# Reading a nanobody interface with DnaJ homolog subfamily C member 13

The target is DnaJ homolog subfamily C member 13 from Culex pipiens, possibly a single domain of it. All structures and binding effects described here are computed predictions, not experimental measurements.

Target sequence: MASATAASAASGARENVDLECFLVTKHSWKGKYKRIFSIGSTGVSTYNLDKFDLTNRWQYNEVVSVLPNKSGNTAYEFVLNLRKDKKVDTIKLSSEYRSEILTSLLKYYKEFSDKPKHITVRTGSA

Starting nanobody: QVQLVESGGGLVQAGGSLRLSCAASGSIFGIIARGWYRQAPGKQRELVAAILAGGGIIYADSVKGRFTLSRDNAKNTVYLQMNSLKPEDTAVYYCNVRAKRSYWGQGTQVTVSS

Structure prediction before any mutation:
């Protein structure tokens, strides 16, 4: 296909700009990992702390919900539910910046989503 | 074009101090983190300290309590105060600004003699 170069540029869509970044802990079956959680102009991203390499990126239209965990012994936890290939994946995160993350995510989702959907984002511990 | 200018490296006795500076010229949008990495001969480059755009400072375990990262936004400069230096801190120290891509300084040698 002669237009592969142009198709690659078109498939790049809008360029992401990371706007706010927070230290989080990712909780997985293998253990706990420090990550940088980024809220950007096209979606959310995670980076490792080793070299700040991208580990995951999701567009806003892939975000299903972001919910704080209300359990007292998990007060800094929140759950990110994401759509991947018709499946919903769940990522458990924790951060001392949980309130700021949820507030900023709601703000930028509303500002930058091409087709805003009602998503469930709860902010604050109150 | 963005340039990162490092200064402050050198030779110091164990137990001594150095202060590294990194001034950025030009504009970088979407900064994730600013900080310092180091690389000793034969080893991989490792994070020393970084300040995140949303707040918080990360230190490598090996430098906690001895090194302090700070910034001066008016001068677009970050500083690494290195106290209680040890021979194992000997390395080339690289300023880094991480945004959509990484911007790196040229590196400054820090040598700690016993």

The site combines strand residues C21, F22, L23, I36 and Y47 with loop residues including E15, D18, L49 and F52. Numbering is sequential along each chain, without an antibody scheme. Every mutation is in the nanobody, and each variant is built on and compared with the reference, the best design so far.

## 1. Variant I32D

I32D gives a predicted loss. In CDR1, I32 rests against target D18, C21, I36 and Y47; with aspartate, the nanobody cannot be placed reliably. A carboxylate probably suits neither this mostly nonpolar patch nor the like charge of D18.

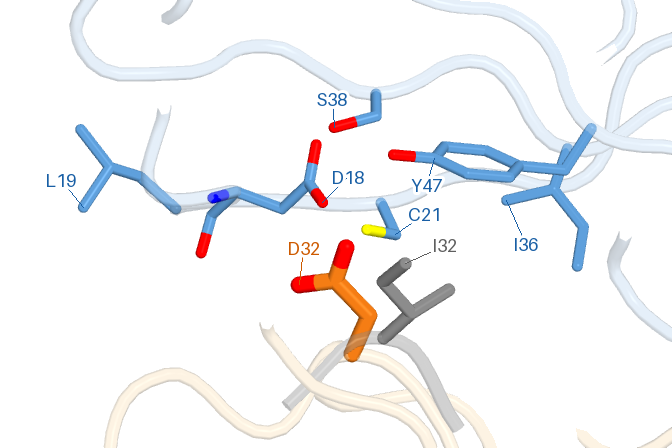
I32D overlaid on the reference pose near target D18, C21, I36 and Y47, with the old side chain gray, the new one orange and target residues blue. Each close-up shows one of several predicted models, with close polar atoms joined by dashes; some don't hold up in repeat predictions, and the text doesn't count them.

## 2. Variant L52W

A predicted loss follows from L52W. The CDR2 leucine fits against target F22, L23 and I36, whereas tryptophan leaves the binding mode uncertain. Both are hydrophobic, so the indole ring may simply be too large.

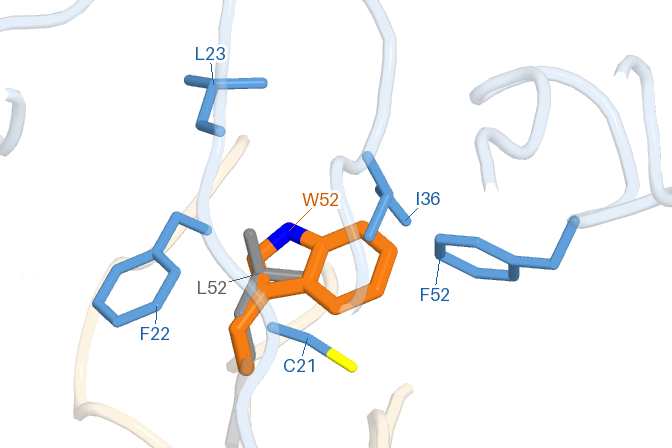
L52W overlaid on the reference pose beside target F22, L23 and I36.

## 3. Variant G54P/R98Y

G54P/R98Y leaves predicted binding about unchanged. In CDR2, P54 trades glycine's backbone hydrogen bond with target C21 for contact with E20 and F22. In CDR3, Y98 still touches target F52 but lacks arginine's bond to its backbone.

The pose shifts: nanobody A53 and G55 gain backbone bonds to the target strand, while K100 loses its salt bridge with target E15. These changes may offset one another.

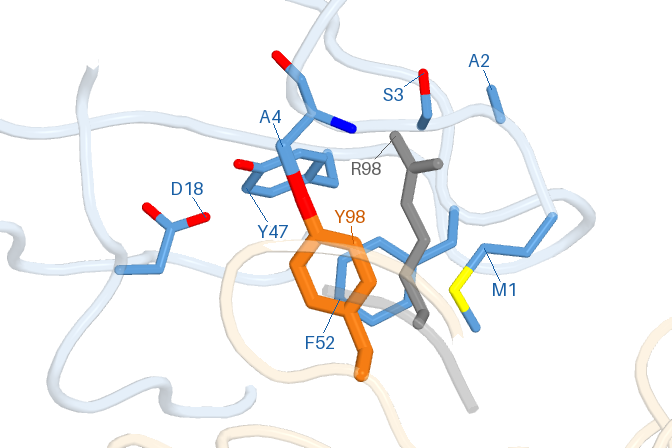
R98Y with target D18, Y47 and F52.

## 4. Variant I32L/N96V

The prediction for I32L/N96V is essentially neutral. In a shifted pose, L32 keeps target D18 and C21 and reaches E20, but gives up I36 and Y47. Position 96 in CDR3 makes no steady contact either way. Leucine appears tolerable in this pairing, and the starting design remains the reference.

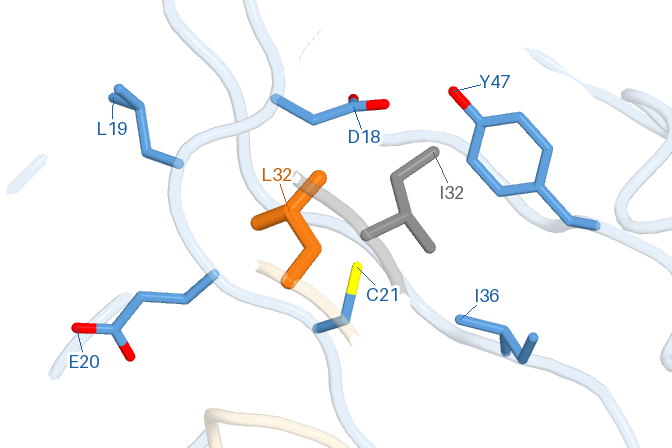
I32L among target D18, E20, C21, I36 and Y47.

## 5. Variant A50Y/I57L

A50Y/I57L brings a large predicted gain and becomes the reference. Both positions are in CDR2. Like alanine, Y50 contacts target F52, but it also hydrogen-bonds to the backbone of target L49. Neither residue at 57 touches the target steadily.

Nanobody I32 now reaches target F52 and G55 bonds to target Y97, while nanobody L47 leaves F52 and R98 loses its bond there. Tyrosine is the likelier contributor, though this variant cannot separate the mutations.

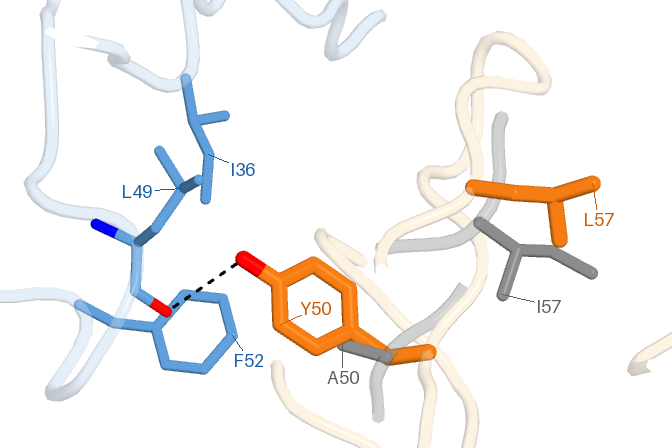
A50Y/I57L with target I36, L49 and F52.

## 6. Variant G55D

G55D causes a large predicted loss. The backbone of this CDR2 glycine bonds to target Y97, and with aspartate no dependable pose emerges. Negative charge may be unwelcome at this edge of the site.

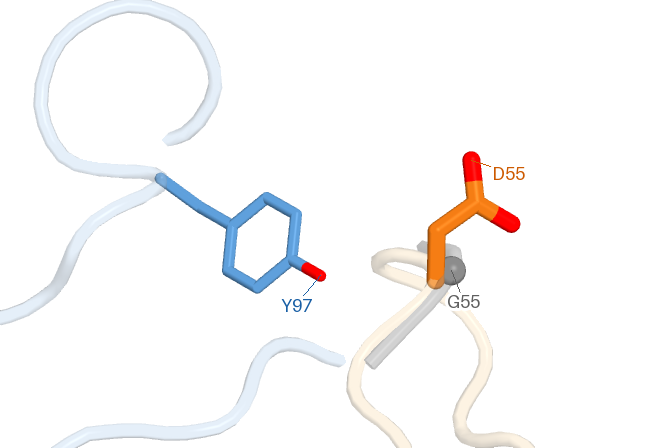
G55D overlaid on the reference pose near target Y97.

## 7. Variant I58N

With I58N, the predicted loss is large. I58, in CDR2, lies against target L23 and L49, while the asparagine variant has no well-defined placement. A polar amide is presumably a poor partner for these leucines.

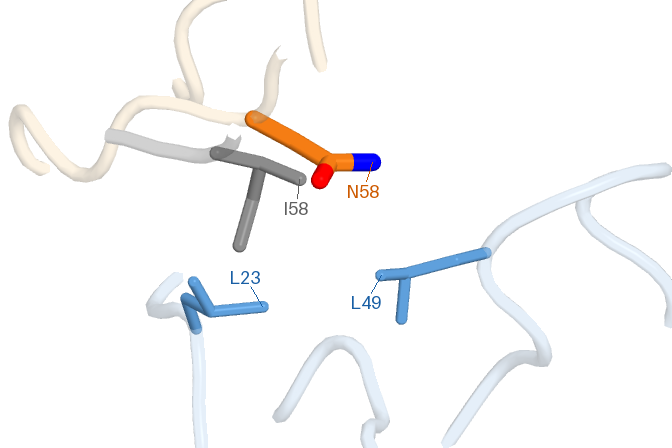
I58N beside target L23 and L49.

## 8. Variant K100L

K100L produces a large predicted loss. The CDR3 lysine lies along target E15 and forms a salt bridge with it. Leucine cannot pair with that charge, which plausibly explains why the modelled complex becomes uncertain.

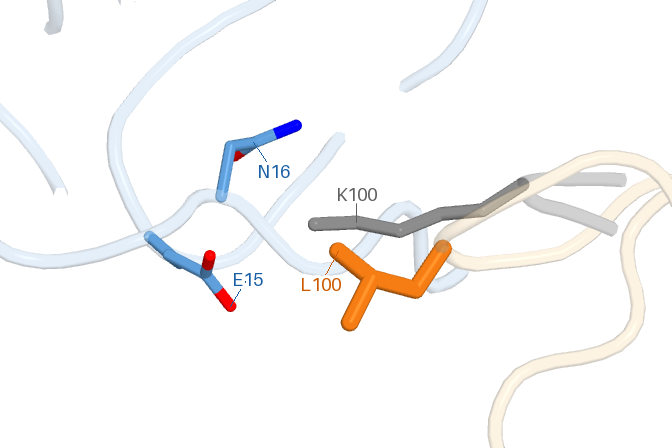
K100L near target E15 and N16.

## 9. Variant A99S

A99S yields a predicted gain and joins A50Y/I57L in the reference. Neither alanine nor serine at this CDR3 position makes steady contact with the target, so the contacts do not explain the result.

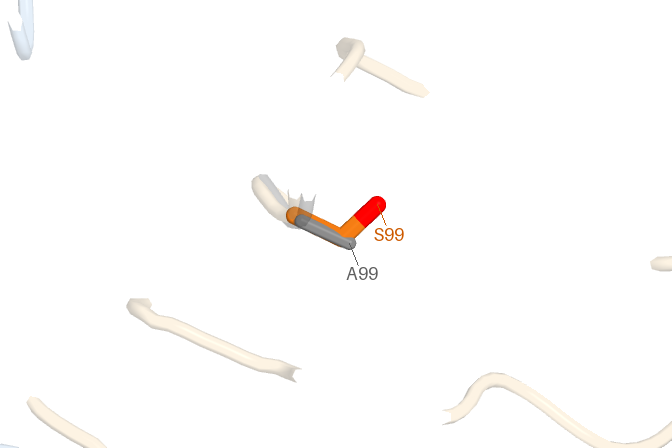
A99S, with no target residue close enough to draw.

## 10. Variant I32F

A large predicted loss accompanies I32F. Isoleucine now nestles among target D18, C21, I36, Y47 and F52; phenylalanine gives no trustworthy pose. Together with the aspartate and leucine variants, this suggests a space suited to a medium-sized aliphatic side chain.

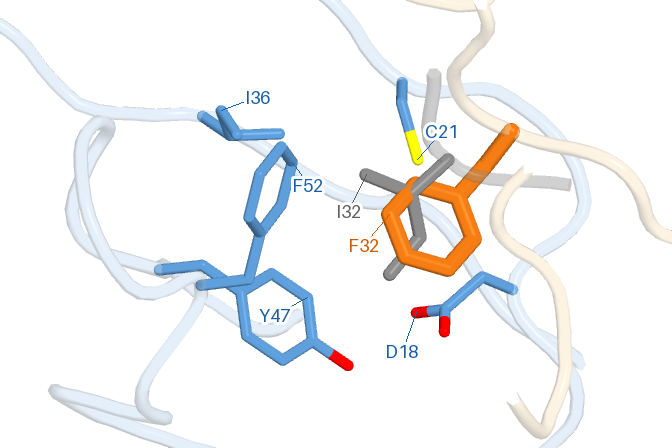
I32F overlaid on the reference pose among target D18, C21, I36, Y47 and F52.

## 11. Variant Y50A

Reverting with Y50A results in a large predicted loss. Alanine has no bond to the backbone of target L49 and only grazes F52. Nanobody I32 also loses target F52, and G56 loses a backbone bond to target Y97. Because L57 stays in place, this variant isolates the value of the tyrosine.

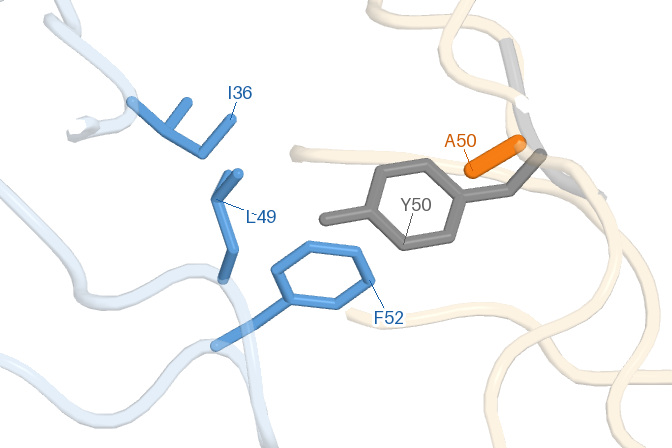
Y50A with target I36, L49 and F52.

## 12. Variant A53S

A53S delivers a large predicted gain and is carried into the reference. In CDR2, alanine only brushes target C21, whereas serine hydrogen-bonds to its backbone. Nanobody G55 also gains a backbone bond with C21. The small hydroxyl probably helps fasten the loop along the target strand.

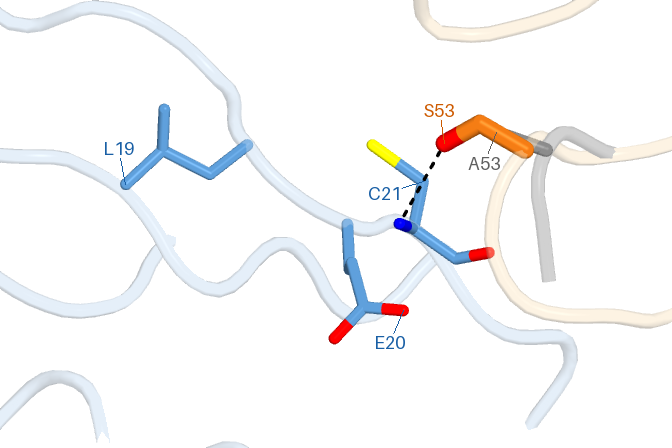
A53S beside target L19, E20 and C21.

## 13. Variant G54V

For G54V, the outcome is a large predicted loss. Valine touches target E20 and F22 in place of glycine's backbone bond with C21. Neighboring G55 loses its backbone bonds with target C21 and L23, and nanobody I32 leaves target I36.

Proline made similar contacts in variant 3, but there, alongside R98Y and in a shifted pose, G55 gained those bonds. Preserving the backbone pairing may therefore matter more than glycine itself.

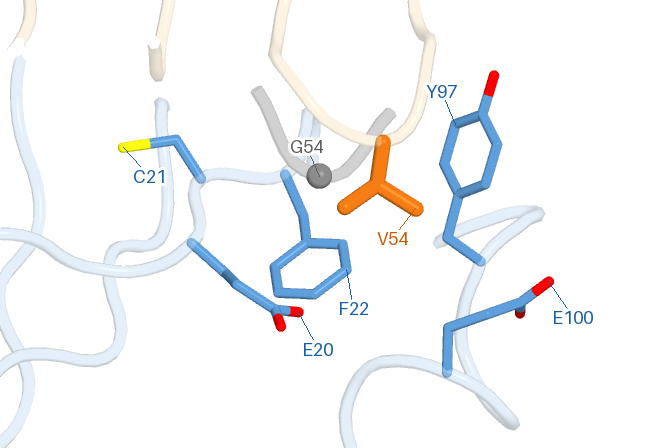
G54V with target E20, C21 and F22.

## 14. Variant Y50A/K100L

Y50A/K100L shows a large predicted loss. A50 loses steady contact with target L49 and F52, and L100 merely skims target E15, with no salt bridge. Nanobody I32 and I58 also let go of target F52 and L23, respectively. Each mutation was costly alone, and the S53 background does not rescue the pair.

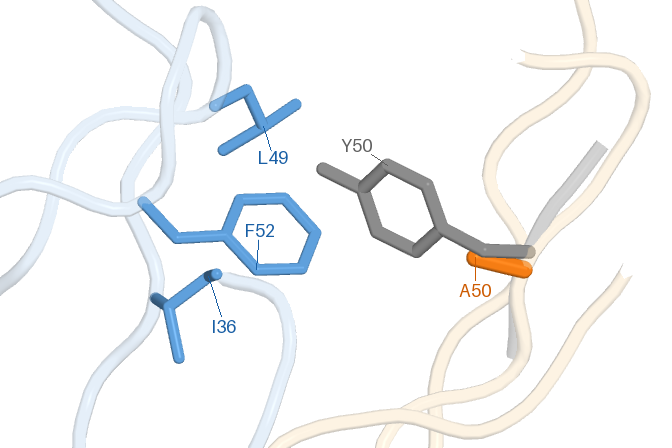
Y50A with target I36, L49 and F52.

## 15. Variant Y50A/L57I

Restoring the starting residues with Y50A/L57I incurs a large predicted loss. The bond to target L49 disappears, contact with F52 fades, and nanobody I58 leaves target L23. Either residue at 57 has only marginal contact with L23, so the missing tyrosine is the likely cause.

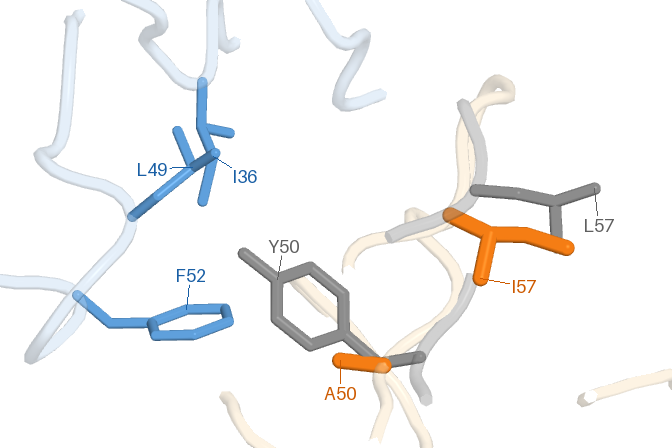
Y50A/L57I with target I36, L49 and F52.

## 16. Variant G55F

G55F makes no appreciable predicted difference, and the reference stands. F55 retains the backbone bonds with target C21 and L23 and adds contact with F22, Y97 and E100, while nanobody G56 loses its bond to Y97. Since a large ring fits here, the earlier loss with aspartate more likely reflects charge, perhaps repulsion from target E100, than size.

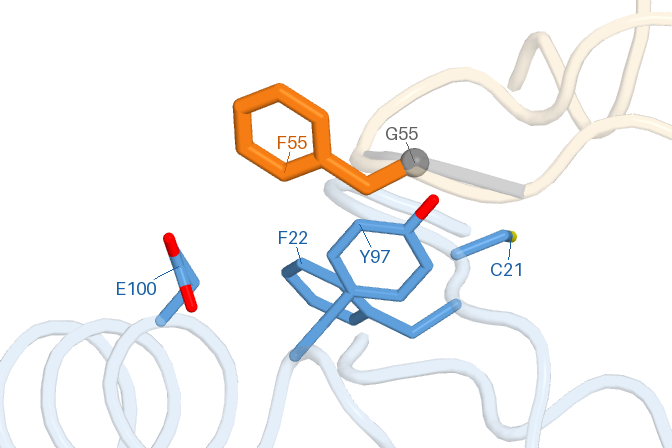
G55F with target C21, F22, Y97 and E100.

## What the target asks of a binder

The best design is variant 12, which carries A50Y/A53S/I57L/A99S. It shows a large predicted gain over the start, and its interface is modelled with confidence.

Final nanobody: QVQLVESGGGLVQAGGSLRLSCAASGSIFGIIARGWYRQAPGKQRELVAYILSGGGLIYADSVKGRFTLSRDNAKNTVYLQMNSLKPEDTAVYYCNVRSKRSYWGQGTQVTVSS

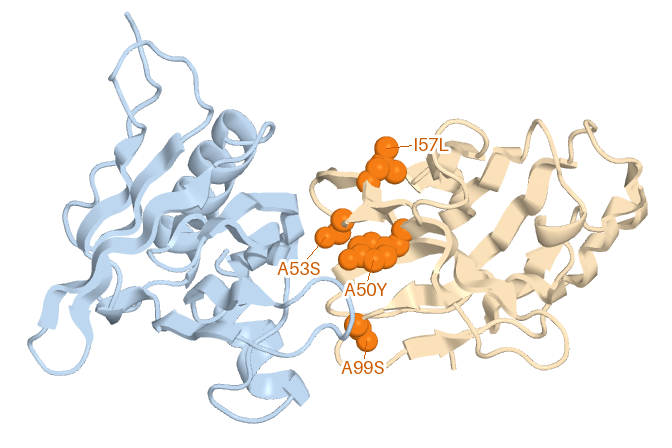
The final complex, with the target pale blue, the nanobody pale orange and side chains that differ from the start as orange spheres.

The predictions favor a CDR2 that hydrogen-bonds along the target strand, through a serine at 53 and the backbone at 54 and 55. Around it they favor medium-sized aliphatic side chains: I32 against target C21, I36, Y47 and F52; L52 against target F22, L23 and I36; and I58 against target L23 and L49.

Position 50 does best with tyrosine, which both contacts target F52 and bonds to the backbone of L49. Position 100 favors a positive charge opposite target E15. Serine at 99 helps for reasons the contacts do not reveal.

The modelled results argue against large aromatics at 32 and 52, aspartate at 32 or 55, a polar amide at 58, valine at 54, and removal of either Y50 or K100.